The target is an HTH arsR-type domain-containing protein.

Target sequence: MSTVNASTATILNLEHVDLIDKDEHIEQASRAMKAMSHPLRLKILCVLGDREVSVQDIVDSVGTSQSNISQHLAILRDKGVLRTRKDANRVFYRVGDTRTLRLISMMRDVFCGFSK

Starting binder: SLKEEYMQEFIKAVDKAGSMLEAAMKKAREEGTEEADKALEELLDKLIEALENMLRRIKRAIEAQ

The two are predicted to dock like this:
């Protein structure tokens, strides 16, 4: 005759969140660092900064083939570095890793001349 | 150009930082201790800070031209 439903649910939620945050945080940062260590992927991340950008705008800004850009975007998304959002028939990309987001924004300011 | 030269140097620094982090992750997995995990997070923080400082120095060098 034990009724600990509210306490049990709270404890389980806290443990679940803590465990997931620790493992994903370190792996995500490692993948972001490896993603930044490629010239084309660095340029893609520089174009993105802290913004959401369409695939076409990325292609236009970087200046290489759409096939090449799409391949690198898929790698970045699959590794969890980029997140996507769909709006109608267009896909938008943004940097999903908060540990490196400030670094990427600084990089854009220095190399791309954007202020914001 | 100067910006492109600095960008190439930054890419090299990020590549080195990524390699250091990857090696440290392997060692932390082999040890499997809470102290090894803590050292790994401290390394990540230091690598990010070093890259940010490099960008600040690059910005100053570009602005001095």
């Amino acid at each position: 005759m034990s009724t600990v439903n509210a306490s049990t649910a709270t404890i389980l939620n806290l443990e679940h969140v803590d465990l997931i945050d620790k493992d994903e945080h370190i792996e995500q940062a490692s993948r972001a660092m490896k993603a930044m260590s490629h010239p084309l992927r660095l340029k893609i991340l520089c174009v993105l900064g802290d913004r959401e950008v369409s695939v076409q705008d990325i292609v236009d800004s970087v200046g290489t083939s759409q096939s090449n850009i799409s391949q690198h975007l898929a790698i970045l998304r699959d590794k969890g570095v980029l997140r996507t959002r769909k709006d109608a028939n267009r896909v938008f990309y943004r940097v999903g890793d908060t540990r490196t987001l400030r670094l990427i924004s600084m990089m854009r300011d220095v190399f791309c001349g954007f202020s914001k | 150009s100067l910006k492109e030269e600095y960008m190439q140097e930054f890419i090299k620094a990020v590549d080195k930082a990524g390699s250091m982090l990857e090696a440290a992750m392997k060692k932390a997995r082999e040890e499997g201790t809470e102290e090894a995990d803590k050292a790994l997070e401290e390394l990540l923080d230091k690598l990010i800070e070093a890259l940010e400082n490099m960008l600040r120095r690059i910005k100053r060098a570009i602005e001095a031209q």

All structures here are modelled, and every statement about binding is a prediction drawn from those models rather than a measurement.

The first mutant adds Y6F, V14L and R29D to the starting binder, which serves as the template (the best design so far). In their presence, predicted binding appears about the same. On binder helix 1, F6 settles against target F111, and L14 reaches target M33 and S37 as well as the M36 that valine touches. However, D29 gives up the arginine's salt bridge to target E27. Gains and losses may cancel, and the template is unchanged.

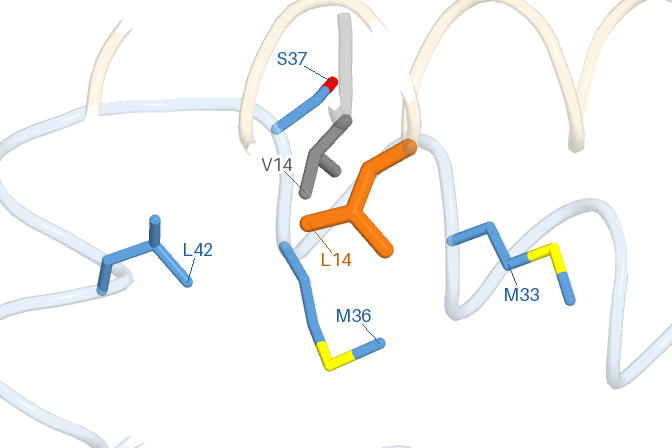
V14L beside target M33, M36, S37 and L42, with the old side chain in gray, the new one in orange and target residues in blue. Each close-up shows one of several predicted models, with close polar atoms joined by dashes; some don't hold up in repeat predictions, and the text doesn't count them.

Following D15N, the complex is predicted to be less stable. Aspartate and asparagine both rest against target S37 from this helix 1 position, while elsewhere binder L44 gains target I26 and binder L55 loses target L103. The mutation removes a negative charge, but the contacts offer no clear explanation. The template keeps D15.

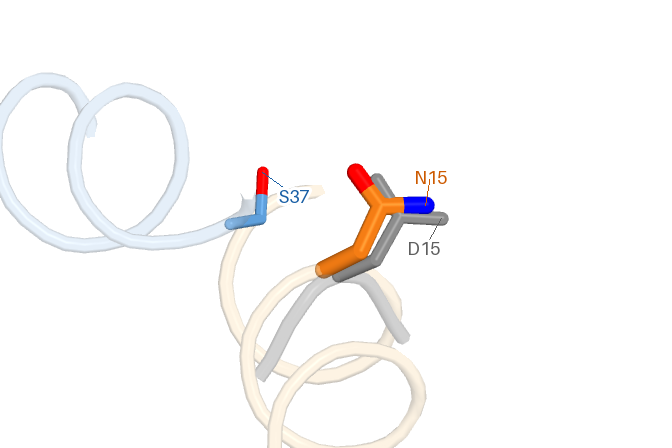
D15N beside target S37, with the old binder laid onto the new pose.

Together, K3G, E52Q and L55R are predicted to strongly disfavor complex formation. The mutant cannot be placed reliably on the target. In the template, L55 on helix 2 sits among target L103, M106, M107 and F111, E52 pairs with target R102, and K3 only grazes the surface. Forcing a charge into that hydrophobic patch is a plausible cause, though the mutations are not separated. None is kept.

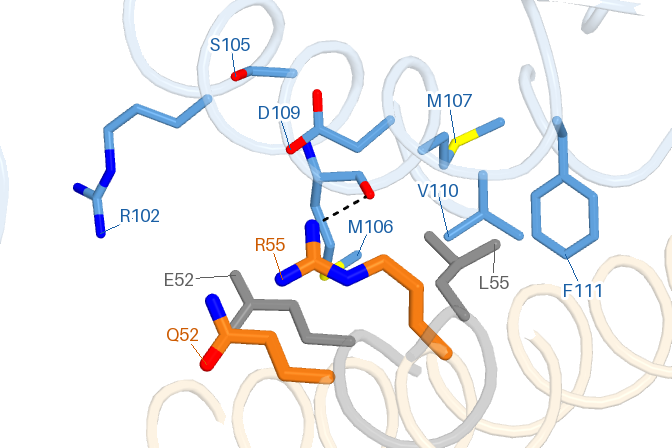
L55R and E52Q with target R102, M106, M107, V110 and F111.

With I48W, predicted binding goes up. Isoleucine at this helix 2 position contacts only target R99, whereas tryptophan also reaches target M33 and L103. Binder F10 picks up target L103 too. The broad indole ring probably fills hydrophobic space that the smaller side chain leaves open. This mutant becomes the template.

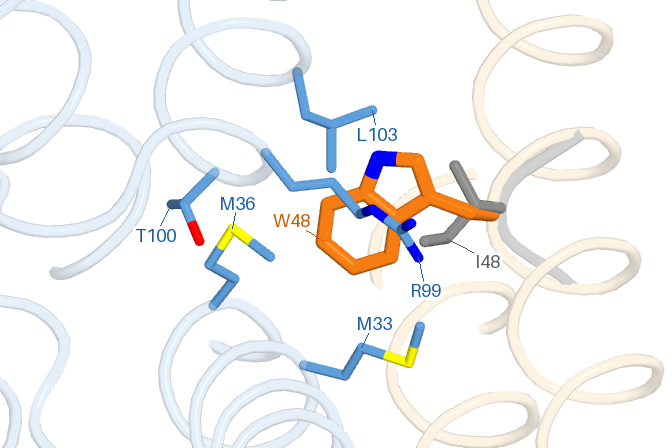
I48W among target M33, M36, R99, T100 and L103, with the old binder laid onto the new pose.

In the presence of F10L, D37W and K59L, modelled binding appears greatly diminished. Binder L10 lacks the phenylalanine's contact with target L103, and L59 cannot form the lysine's salt bridge to target D109. Binder L55 and I58 also lose target F111. W37 lies against target D23 and removes a close pairing of like charges, but any benefit seems outweighed. The template stays as it is.

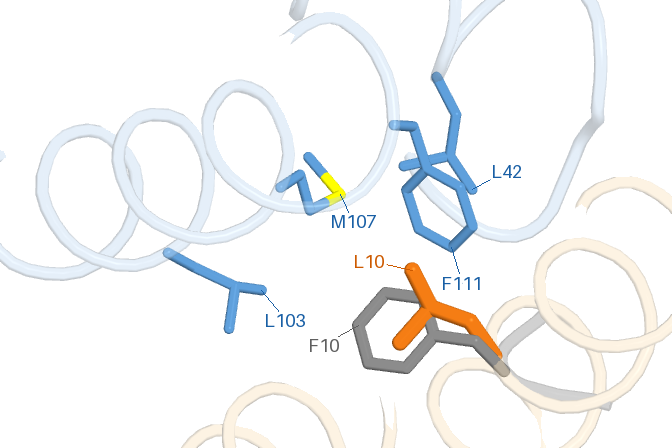
F10L with target L42, L103, M107 and F111.

Following I62L, the modelled complex is about equally stable. Near the end of binder helix 2, either side chain only brushes target V110, so exchanging one hydrophobic isomer for the other presumably matters little. The template retains I62.

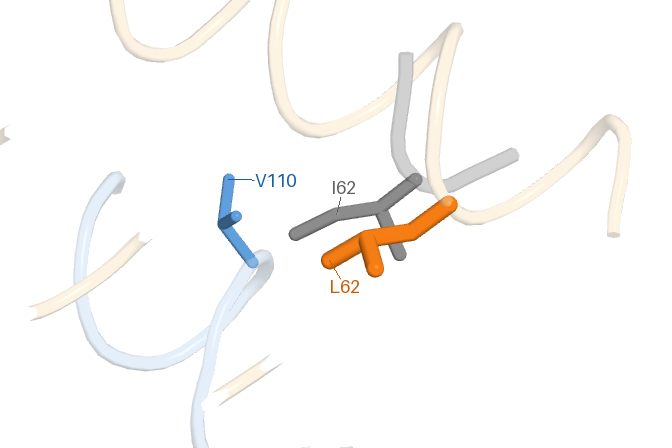
I62L beside target V110.

E41V is expected to disfavor complex formation. The glutamate on binder helix 2 hydrogen-bonds to target H25 and lies against target I26. Valine is shorter, has no polar group for that bond and hardly reaches I26, which binder L21 also loses. These losses probably loosen this end of the interface, and E41 stays.

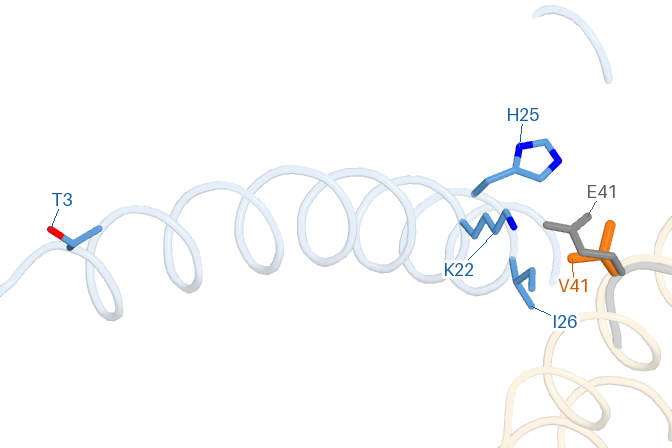
E41V with target K22, H25 and I26.

With I62K, computed binding goes down. The lysine makes a hydrogen bond to the backbone of target V110, a residue that isoleucine only skims, but binder K59 loses its own contact with V110. A hydrogen bond at the rim competes with water and may be too little to repay disturbing a neighbor. The mutation is dropped.

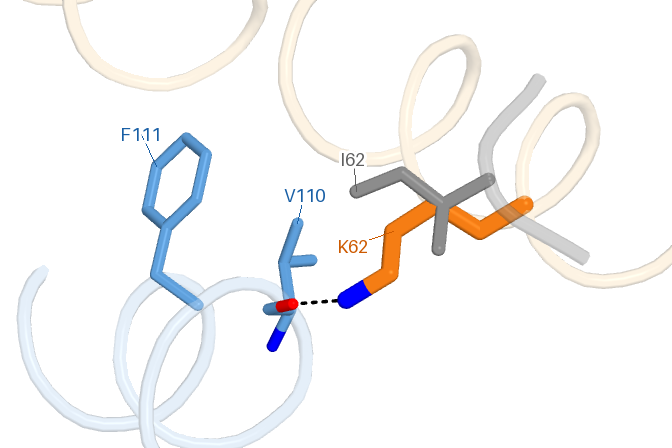
I62K beside target V110 and F111.

In the presence of F10L, E52N and I58R, predicted binding appears diminished. Binder L10 keeps target M107 and gains L42, but lets go of L103 and F111. N52, shorter than glutamate and uncharged, loses the salt bridge to target R102. R58 scarcely meets target V110, where isoleucine fits against both V110 and F111. Any of these could contribute, and none is carried forward.

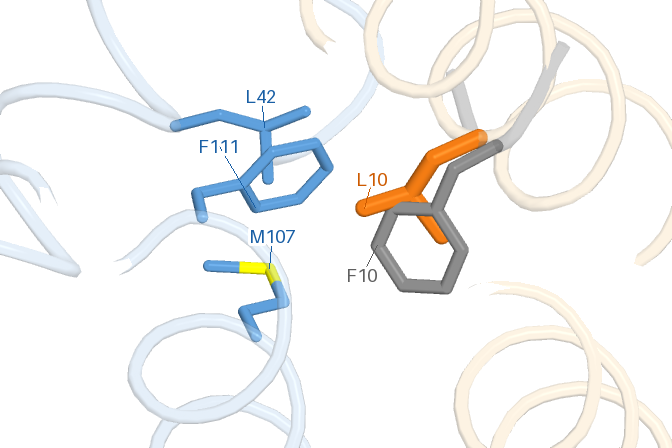
F10L with target L42, M107 and F111, with the old binder laid onto the new pose.

Following E22Q, the complex is predicted to be about as stable as before. The salt bridge from this helix 1 position to target K34 becomes a hydrogen bond to the same lysine. A polar partner of similar length seems sufficient here, with or without the charge. The template keeps E22.

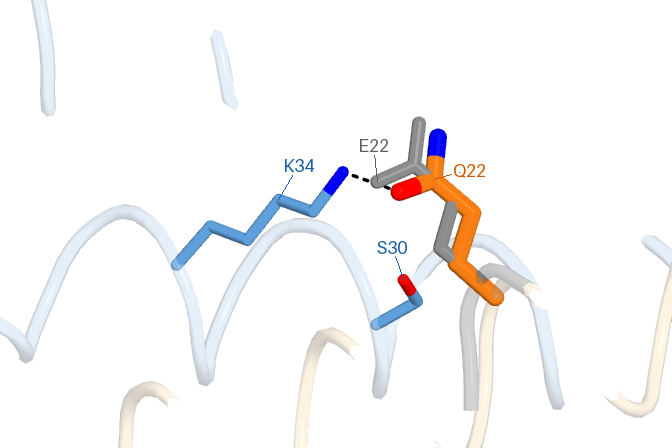
E22Q with target S30 and K34.

V14L on its own is predicted to strongly favor complex formation. In this template, valine already touches target M33, M36 and S37, and the longer leucine probably fills the same site more snugly. Around it, binder I11 gains target H38, binder L51 gains target M33, and the backbone of binder G18 hydrogen-bonds to target S30. The first mutant also carries V14L without a gain, so either its companion mutations mask the benefit or the benefit depends on W48. This mutant becomes the template.

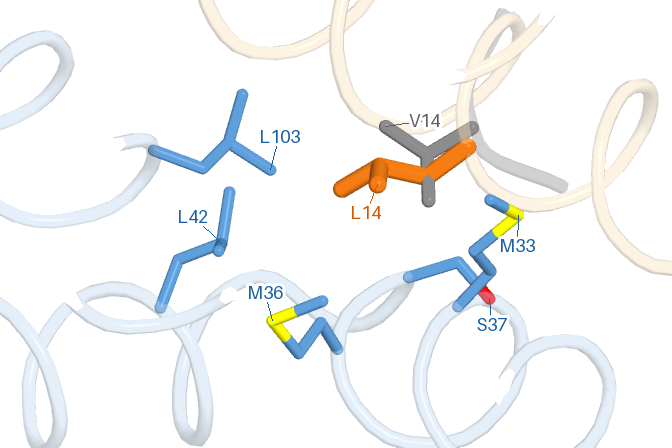
V14L among target M33, M36, S37, L42 and L103.

With L21R, predicted binding goes down. Leucine on helix 1 nestles against target I26, A29 and S30, while arginine keeps only S30 of these and lies beside the positively charged target R31. The backbone hydrogen bond from binder G18 disappears, and target K34 trades binder E22 for D15 and S19. The new polar contacts apparently fail to replace the hydrophobic fit, so L21 stays.

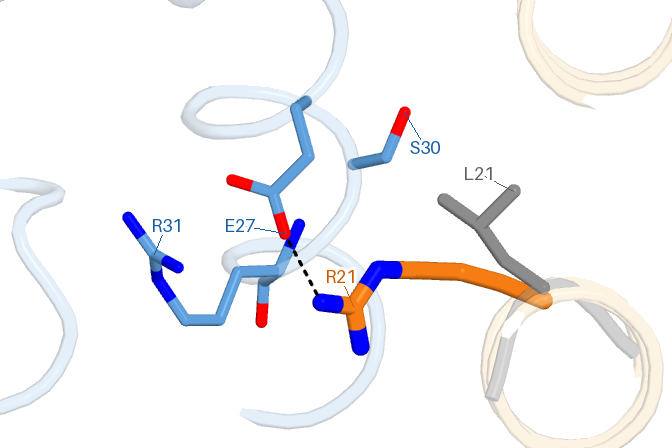
L21R with target E27, S30 and R31, with the old binder laid onto the new pose.

In the presence of I62L, now on the template carrying L14, modelled binding again appears essentially unaffected. Both side chains remain at the fringe of target V110, which suggests that their branching makes little difference here. The mutation is not kept.

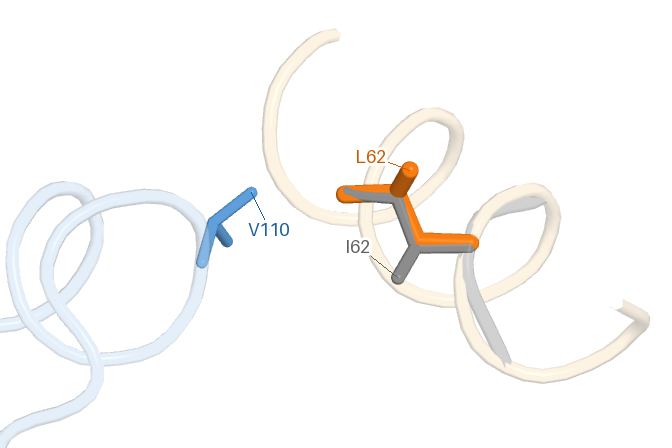
I62L next to target V110.

Following K59V, the computed complex is less stable. Valine on helix 2 preserves the contact with target V110 but loses both the packing and the salt bridge that lysine makes with target D109. K59L removes the same bridge in an earlier triple mutant, and this single mutation supports the idea that the charge pair matters. The template keeps K59.

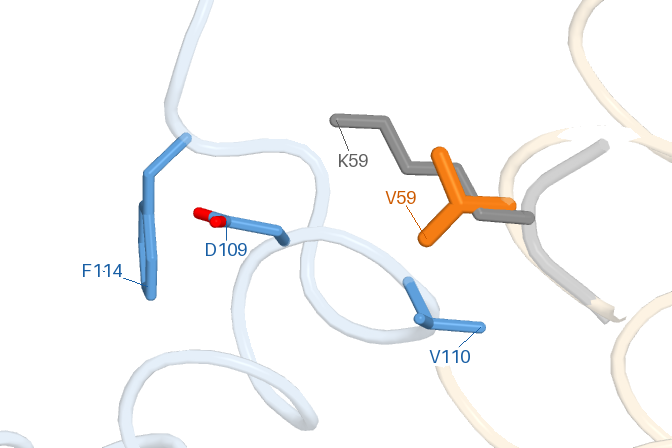
K59V with target D109, V110 and F114.

Together, D37M, L40A and L44E are expected to favor complex formation. On binder helix 2, L44 makes only glancing contacts, whereas E44 hydrogen-bonds to target H25 and lies along target I26 and A29. M37 removes a negative charge near target D23, while A40 largely withdraws from target I26. Binder W48 gains target A29 and T100, although binder E41 loses its bond to H25 and binder D45 its salt bridge to target R99. Better contact at position 44 and less repulsion may both help, but neither is isolated. All three mutations enter the template.

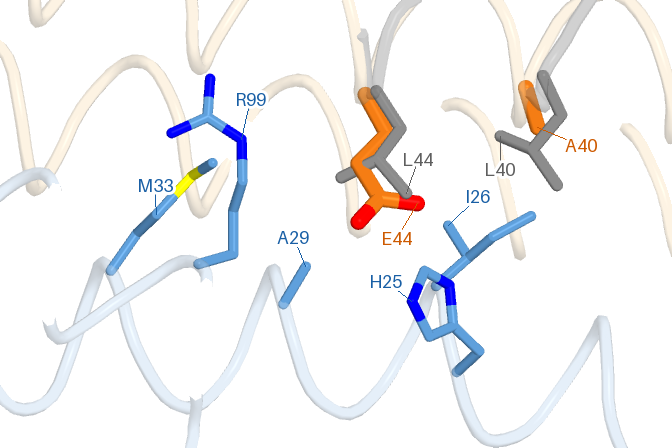
L44E and L40A with target H25, I26, A29, M33 and R99.

With L47F, predicted binding stays put. Leucine at this helix 2 position hardly touches target M33, and the larger phenylalanine does no more. Extra bulk seems to add little where it makes no further contact, and the template retains L47.

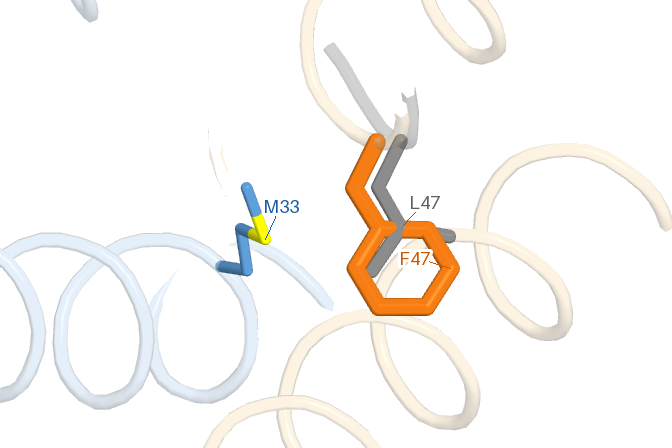
L47F beside target M33.

In the presence of L14M, E44V and E52I, computed binding appears diminished. Binder M14 exchanges target M33 for L42. V44 stays against target I26 and A29 but cannot hydrogen-bond to H25. I52 touches target R102, L103 and M106 but forfeits the glutamate's salt bridges to R99 and R102. Hydrophobic contact may be a poor substitute for these polar pairings, though the shift at position 14 could also contribute. None is kept.

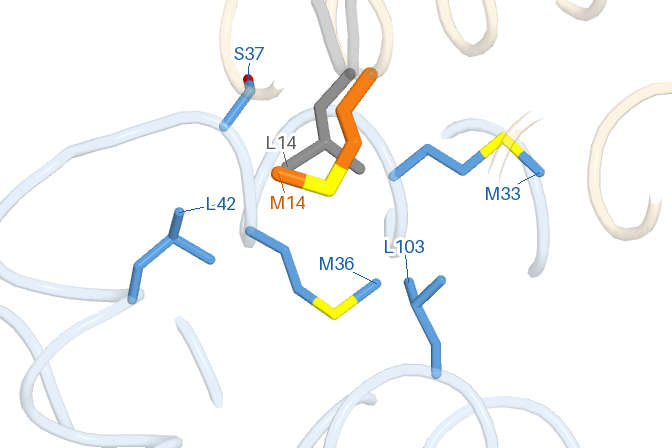
L14M among target M33, M36, S37, L42 and L103.

The best design overall carries V14L, D37M, L40A, L44E and I48W, and is predicted to bind far better than the starting binder.

Final binder: SLKEEYMQEFIKALDKAGSMLEAAMKKAREEGTEEAMKAAEELEDKLWEALENMLRRIKRAIEAQ

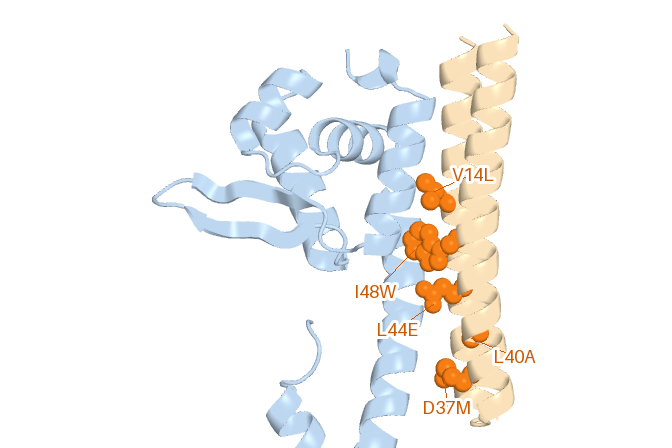
The whole final complex, with the target in pale blue, the binder in pale orange and the side chains that differ from the start as orange spheres.

The predictions favor a binder whose two helices closely cover the target's hydrophobic surface. The clearest gains come from leucine at binder position 14, against target M33, M36 and S37, and tryptophan at 48, reaching from target A29 and M33 across to R99 and L103. Binder L21 extends this surface to target I26. Binder F10, L55 and I58 cover the patch formed by target L103, M106, M107, V110 and F111, although the evidence for keeping them comes from combined mutations.

Around that core, the predictions favor polar side chains matched to the target: lysine at binder position 59 for target D109, glutamate at 52 for target R99 and R102, and glutamates at 41 and 44 near target H25 and I26. Positions 44 and 52 are likewise tested only in combination. Either glutamate or glutamine at 22 suits target K34, and the hydrophobic swaps tried at peripheral positions 47 and 62 change little. The models argue against putting arginine into hydrophobic contacts, replacing paired charged or hydrogen-bonding residues with aliphatic ones, and introducing asparagine at binder position 15 or lysine at 62.